Our target was the anti-CBASS protein Acb1, a phage enzyme that degrades the cyclic nucleotide signals of bacterial immunity. The site combined a helix, neighbouring strands and several loops, with nonpolar patches set among arginines.

Here is the target sequence: MFVIRELLNRNDLIEWAITEGFQEIVPATALHVTIGKFHDPNVGRRLVPAASDLTIRASQRRAVLDFGGIVVLAFGSVKLSRRHAEFRRAGMTWFYRDYTPHVSFALDGMDLRDIRPFDGRLCFGPEIFKPDPILDSLPTG

And here is the starting design, a 75-residue minibinder: HLSPEEVAQIYANEARQNSIEDLAEEFGVEPSDVGYESELQQDPDGTFILPVRFEIRNKDGTWTVIDVDLPIFLQ

Predicted structure:
């Protein structure tokens, strides 16, 4: 079971990605941030989905990274990191040592060092608890 | 010119200040009501992370403690 927030201002990110020269951009409706993944769905059922939107302030302190062949926009958020830590305390297992909030947006195999990250606001919708990652067209690392 | 560690510290201070402002807004308090303890760290793979303990004085006089790790990106 995945816990995600959908990106509401998805066209802003897509326009930026096109301007930067990305050509294998994921569908706009697939743009989201993952906050947690529960291997045991019974652990996640005790949690209440957050009902409010989440806006991440504009920042020039982001990164464009390659996560195993998937190009992501990595960013910081105290609220997402706090929520992720709540999931860890509730019994969520996490494959990686750290939690890095990110939006998977492209599959391009290009040099990312000169890409200027999208620096606008990131407007996310409410938390959605998705039962099956197979229905997700992209891995969320 | 600044070393990577000095740049990371500047970016960490900015990330912490932005977090203080976000938390103050969420809790309906002033930024001055959000205390913190933090020290910039570098992981073995060379990436920077800022572990922070925020201590928020609520309007009712109670305290809320938040422990988070903030990623710091040098790009």
């Amino acid at each position: 079971m995945f816990v995600i927030r959908e990106l509401l201002n998805r066209n802003d990110l897509i326009e930026w990605a096109i301007t930067e020269g990305f050509q294998e951009i994921v569908p706009a409706t697939a743009l989201h941030v993952t906050i947690g993944k529960f291997h045991d769905p019974n652990v996640g059922r005790r949690l209440v989905p957050a009902a409010s939107d989440l806006t991440i302030r504009a920042s020039q302190r982001r990164a464009v990274l390659d996560f195993g062949g998937i190009v992501v926009l990595a960013f910081g958020s105290v609220k997402l990191s706090r929520r992720h830590a709540e999931f860890r305390r509730a019994g969520m297992t996490w494959f990686y040592r750290d939690y890095t909030p990110h939006v998977s947006f492209a599959l391009d195999g290009m040099d990312l060092r000169d890409i200027r990250p999208f620096d606008g606001r990131l407007c996310f919708g409410p938390e959605i608890f998705k039962p099956d990652p197979i229905l997700d067209s992209l891995p969320t690392g | 010119h600044l070393s990577p560690e000095e740049v990371a510290q500047i970016y960490a201070n900015e990330a912490r200040q932005n977090s203080i402002e976000d938390l103050a807004e969420e809790f309906g308090v002033e930024p001055s009501d959000v205390g913190y303890e933090s020290e910039l760290q570098q992981d073995p793979d060379g990436t920077f992370i800022l572990p922070v303990r925020f201590e928020i004085r609520n309007k009712d006089g109670t305290w809320t403690v938040i422990d988070v790790d903030l990623p710091i990106f040098l790009q």

At the start, the binder's first helix paired acidic side chains with target R57, R61 and R82. Helix and sheet together surrounded target V78, and the binder's tail lay by target A63.

I'll compare each mutant with the template, meaning the best design up to that point. All the structures and outcomes were computed, and none was measured in an experiment.

## Q75F

The model suggested that Q75F left affinity for the target lower than before. At the tip of the binder's tail, Q75 had rested against target A63 and P117 and hydrogen-bonded to the backbone of V64 and I115. Phenylalanine reached target A63 and L65, but its ring could not make those bonds, which probably explains the loss. The starting design remained the template.

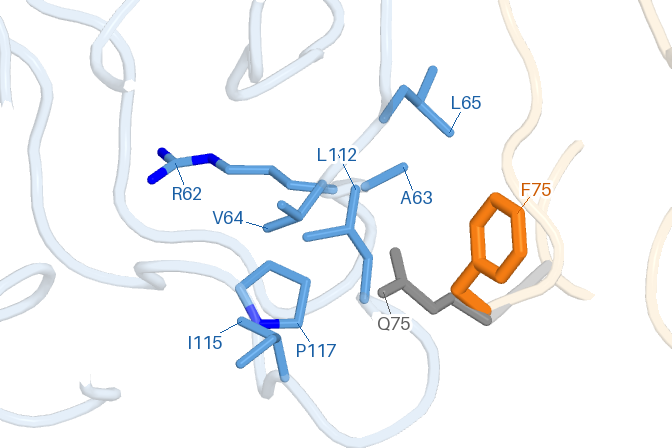
Q75F, with the old side chain in gray, the new one in orange, and target residues including A63, V64, L65, I115 and P117 in blue. The close-ups each come from a single predicted structure, whose polar contacts are dashed; the description keeps to bonds found in a majority of the models.

## A15E and I66V

Here's the takeaway for A15E with I66V: predicted binding improved. In the binder's first helix, A15 had no lasting contact, whereas glutamate just grazed target G76 and S77. On the fourth strand, the smaller valine kept isoleucine's contact with target R82. Meanwhile, binder D69 lost a backbone hydrogen bond to target S81, and binder P71 left target G76.

These contacts don't explain the gain, and I can't credit either mutation alone. Both entered the template.

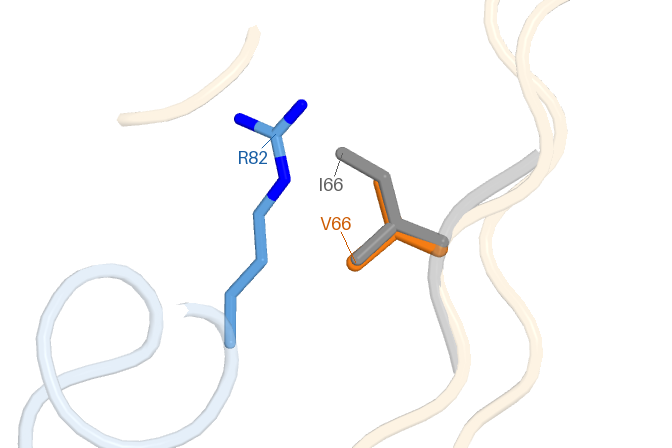
I66V beside target R82.

## D22W

The D22W change seemed to hurt predicted binding badly. D22, in the binder's first helix, had formed a salt bridge with target R57. With tryptophan there, the model could not place the binder reliably. Lost charge and added bulk were both plausible causes.

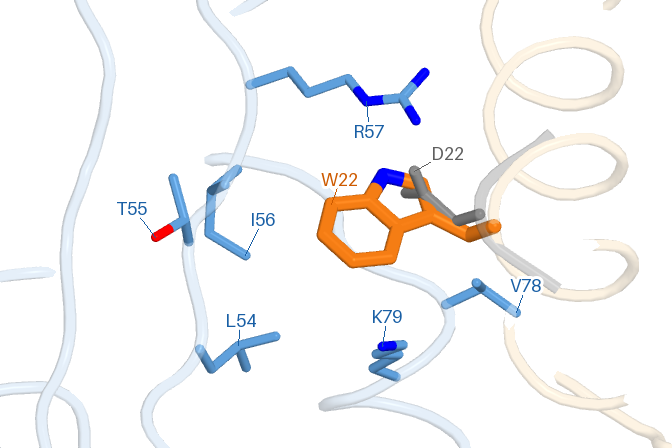
D22W with target residues including R57, V78 and K79.

## D69K

After D69K, the binder was predicted to bind tighter. On its fourth strand, D69 had held a negative charge close to target D98. Lysine made only glancing contact with target S81 and D98, so I'd infer that the benefit came mainly from relieving repulsion. K69 was carried forward.

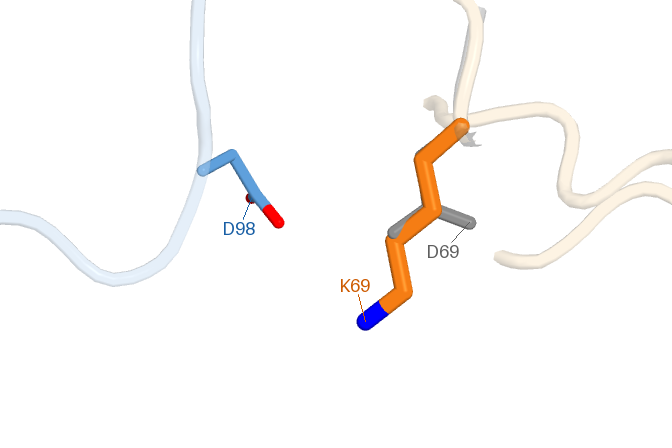
D69K beside target D98.

## Y11T

With Y11T, binding to the target was expected to be poorer. Y11, in the binder's first helix, had leaned against target R61. Threonine still touched that arginine, but presumably offered it less surface than an aromatic ring did. Binder Q75 also lost contact with target V64. The template kept its tyrosine.

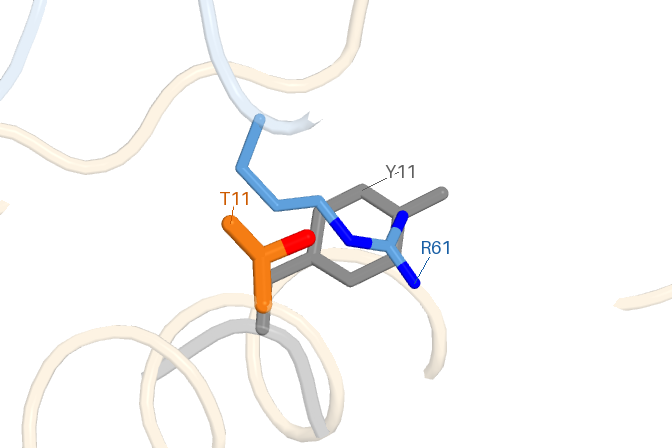
Y11T next to target R61.

## E21Q

The model suggested that E21Q left affinity about where it was. Removing this charge from the binder's first helix reduced a salt bridge with target R57 to a faint touch. However, binder E25 picked up a salt bridge to the same arginine, and binder P71 met target G76, which may have compensated. The mutation was not kept.

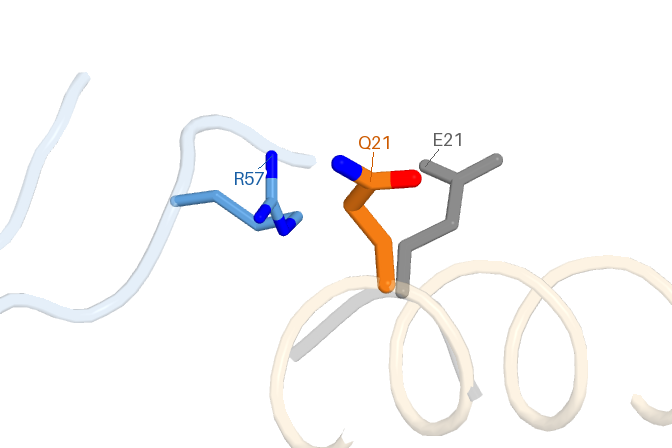
E21Q alongside target R57.

## Q42R and F73I

For Q42R with F73I, the takeaway was that modelled binding deteriorated. Position 42, on the binder's second strand, had no persistent target contact before or after. F73, in the tail, had nestled among target R62, A63, A74, F75 and T100, and isoleucine kept all but R62. Binder P71 gained target T100, while binder I49 and Q75 lost target D98 and V64, respectively. I'd suspect the missing ring, though this mutant couldn't separate the two mutations.

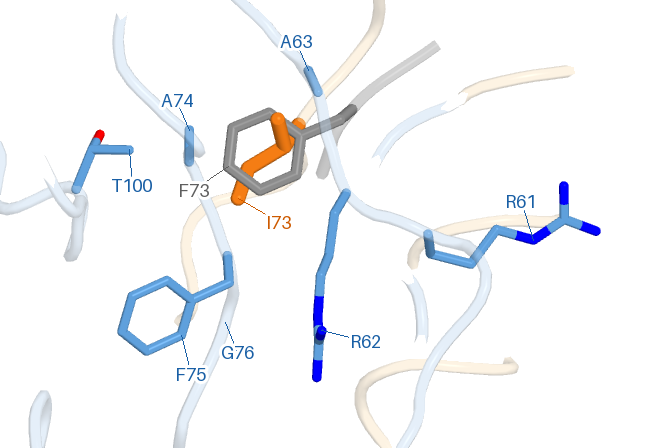
F73I among target residues including R62, A63, A74, F75 and T100.

## S19W

In the prediction, S19W appeared to do binding a great deal of harm. The small serine in the binder's first helix had sat against target V78, yet the much larger tryptophan hardly touched it. Binder E15 gained a hydrogen bond to target S59 and contact with R61. My reading is that the ring did not fit and the helix shifted.

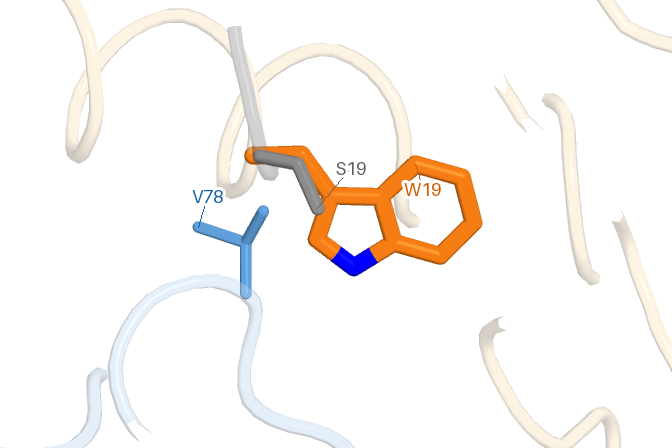
S19W near target V78.

## Y11A and E26H

After Y11A and E26H, the binder was expected to bind far more loosely. These mutations in its first helix removed both the ring that lay against target R61 and the carboxylate that paired with target R82. No trustworthy arrangement of the complex emerged, and I can't say how much each contributed.

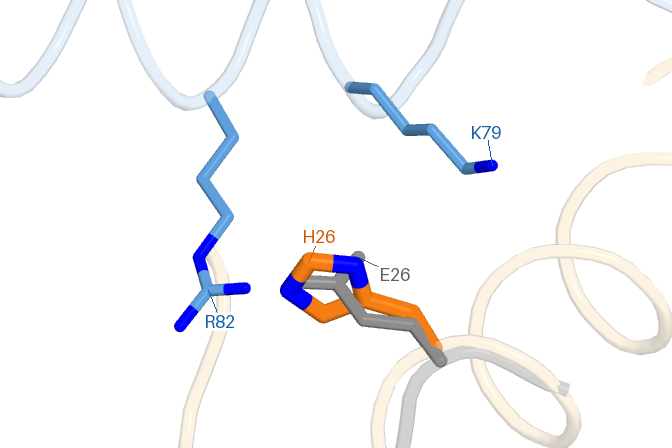
E26H with target K79 and R82, the mutant laid onto the template's pose.

## D22Y

With D22Y, computed binding was much poorer. The binder's aspartate had paired with target R57 and also rested against K79. As with tryptophan, the model found no dependable placement, so there were no new contacts to interpret. Again, a bulky neutral ring seemed a poor substitute for a compact acid.

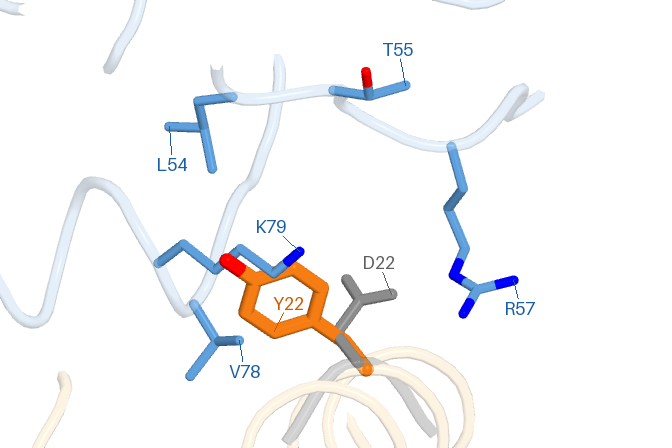
D22Y superimposed on the template's pose, with target residues including R57, V78 and K79.

## S19N and E25H

The model suggested that S19N with E25H left affinity far lower than before. Both lay in the binder's first helix. Asparagine kept serine's contact with target V78, and position 25 had no steady partner either way.

Elsewhere, binder L23 came off target V78, binder D43 lost its salt bridge to target R97, and binder I49 left target D98. New contacts from binder K69, P71 and F73 to target D98, G76 and R61, respectively, did not make up for that. Crowding at binder position 19 would fit with S19W, but E25H may have contributed.

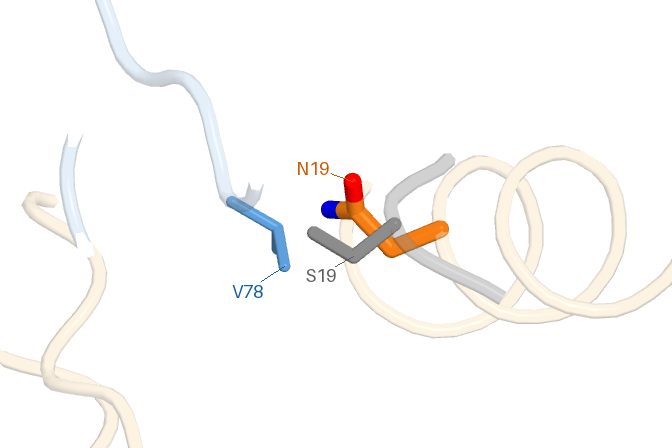
S19N beside target V78.

## I49V

The takeaway for I49V was that predicted binding held steady. Shortening this side chain on the binder's third strand left it only brushing target D98. Binder K69 gained a salt bridge to that aspartate and binder P71 met target G76, while binder D43 and V68 let go of target R97 and V78. Gains and losses may have cancelled, and the template kept I49.

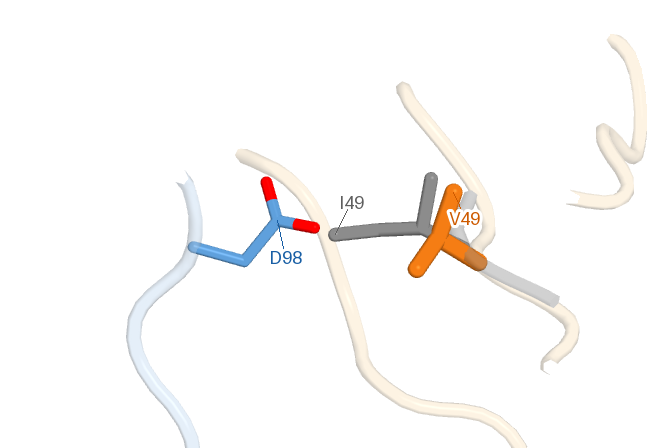
I49V next to target D98.

## L70N

The L70N change seemed to hurt modelled binding severely. L70, on the binder's fourth strand, had belonged to the nonpolar cluster around target V78, along with binder L23 and F54. With asparagine, the binder's position on the target became uncertain. A polar amide would presumably be costly to bury against a valine, whose side chain offers no hydrogen bonds.

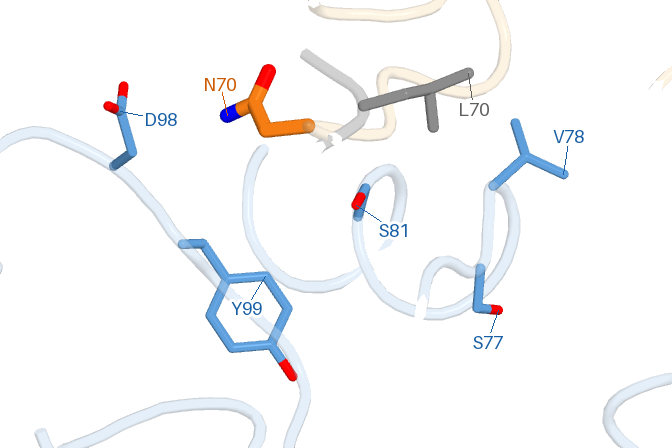
L70N laid onto the template's pose, with target residues including S77, V78 and S81.

## D43Y

After D43Y, the binder likely bound tighter, according to the model. On its second strand, D43 had formed a salt bridge with target R97, but had also sat near the like charge of target D98. Tyrosine lay against both residues and hydrogen-bonded to D98. That exchange apparently outweighed losing the salt bridge, as well as the contacts of binder I49 with target D98 and binder V68 with target V78. Y43 joined the template.

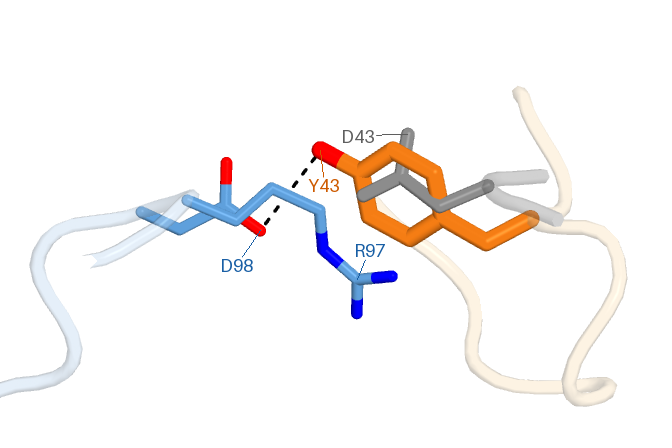
D43Y with target R97 and D98.

## F73I

When F73I was made on its own, binding was predicted to be poorer. Isoleucine in the binder's tail again kept target A63, A74, F75 and T100 but missed R62. Binder E14 and E15 gained packing against target R61 and G76 without restoring the balance. This time the loss belonged to F73I, probably because isoleucine lacked the ring's reach and breadth.

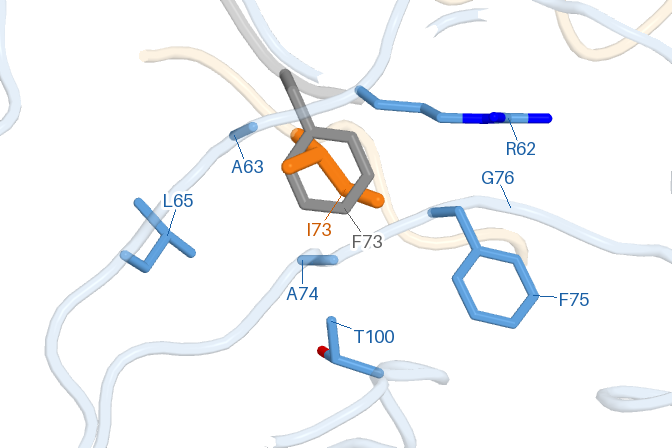
F73I with target residues including R62, A63, A74, F75 and T100.

## F73D

The model suggested that F73D left affinity much lower. Where isoleucine had preserved most of the phenylalanine's contacts, aspartate held none. Binder L74 and Q75 settled against target R62 and L65, and binder F54 lost target V78. The charged side chain probably preferred water to this largely nonpolar patch, rearranging the tail.

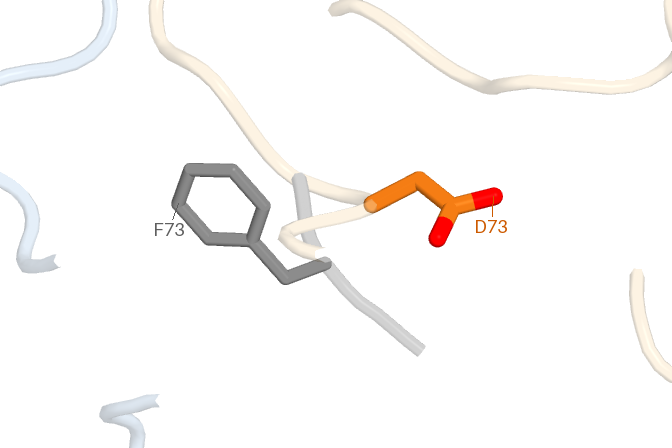
F73D, with the old binder laid onto the new pose and no target residue near enough to draw.

## D22Y with Y43 in place

Here's the takeaway for D22Y on the template carrying Y43: computed binding deteriorated. This time the binder's tyrosine could be placed, lying against target R57, V78 and K79 and hydrogen-bonding to the R57 backbone. Binder N18 traded packing for a hydrogen bond with that arginine, and binder V68 regained target V78. Notice that all of this apparently failed to replace the salt bridge. D22 stayed.

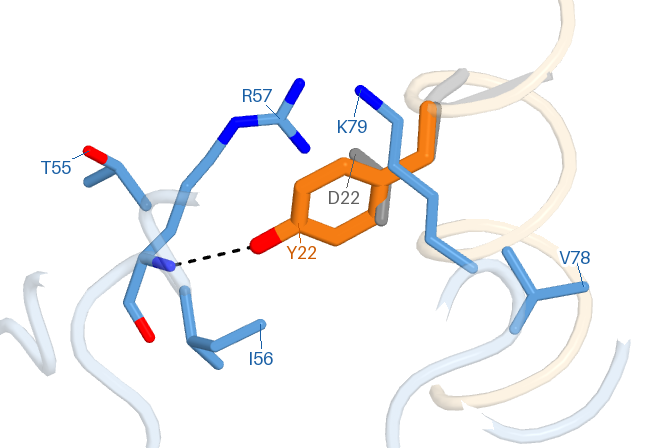
D22Y among target T55, I56, R57, V78 and K79.

## D22F

The D22F change looked very damaging to predicted binding. Phenylalanine offered neither the aspartate's charge for target R57 nor tyrosine's hydroxyl, and the model gave no convincing complex. Every aromatic tried at this binder position pointed to the value of the acid, although none separated charge from size.

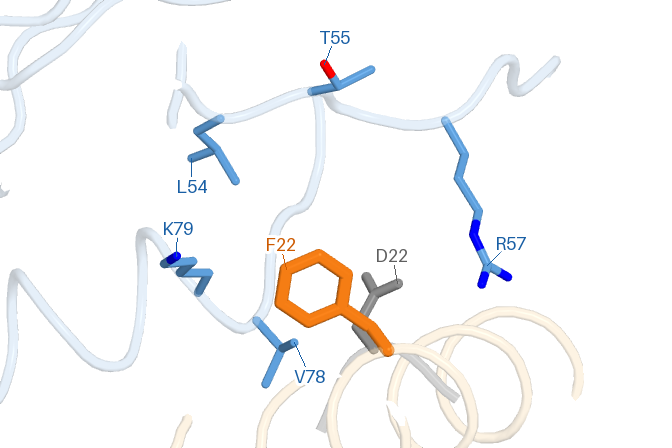
D22F with target residues including R57, V78 and K79.

## L70F

After L70F, the binder was predicted to bind more loosely. Phenylalanine on the fourth strand still met target V78, as leucine had, but binder F73 lost target R62, A63 and A74. Added packing from binder E14, E15 and V68 against target R61, G76 and V78 did not compensate. The larger ring may have displaced the tail. Together with L70N, this suggested that both size and nonpolar character mattered here.

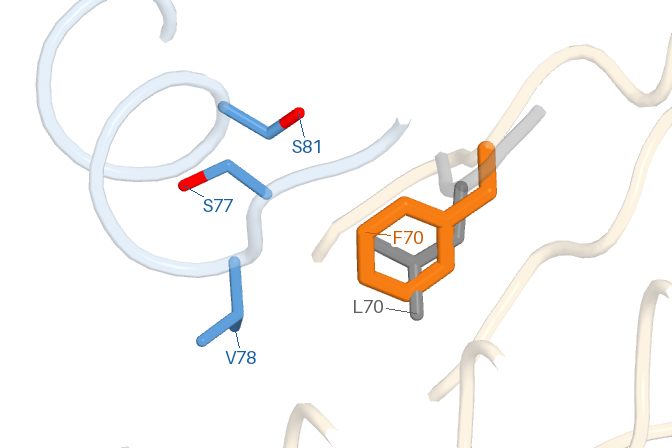
L70F beside target S77, V78 and S81.

## The overall best

The best design in the series carried A15E, D43Y, I66V and D69K. Its predicted binding was far better than the starting design's, and its interface was modelled with confidence.

Here is its sequence: HLSPEEVAQIYANEERQNSIEDLAEEFGVEPSDVGYESELQQYPDGTFILPVRFEIRNKDGTWTVVDVKLPIFLQ

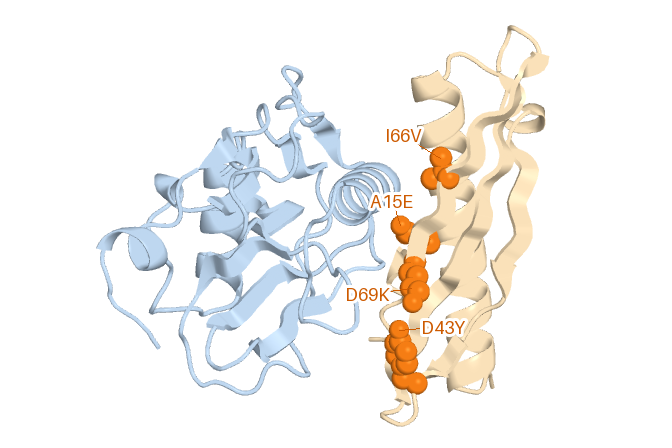
The whole final complex, with the target in pale blue, the binder in pale orange, and side chains that differ from the start as orange spheres.

So what did this target want from a binder? The predictions favored well-fitted nonpolar contacts in two places. Around target V78, that meant leucine at binder position 70 and a small serine at 19, accompanied by L23 and F54, which were never varied. On the patch around target A63 and F75, it meant phenylalanine at binder position 73.

Along the binder's first helix, the predictions favored a compact acid at 22 for target R57 and an aromatic ring at 11 for target R61, while the charge at binder position 21 was dispensable. Binder E14 and E26 paired with target R61 and R82, though neither was tested alone. Glutamine was preferred to phenylalanine at binder position 75, although it was not among the final model's contacts.

Near target D98, the predictions favored replacing the binder's acids, with tyrosine at 43 and lysine at 69. Target R97 still had a salt bridge in the final complex, from binder D45. What the predictions advised against was negative charge beside target D98 and, on the binder, bulky rings at 19, 22 or 70, a polar amide at 70, and an acid at 73.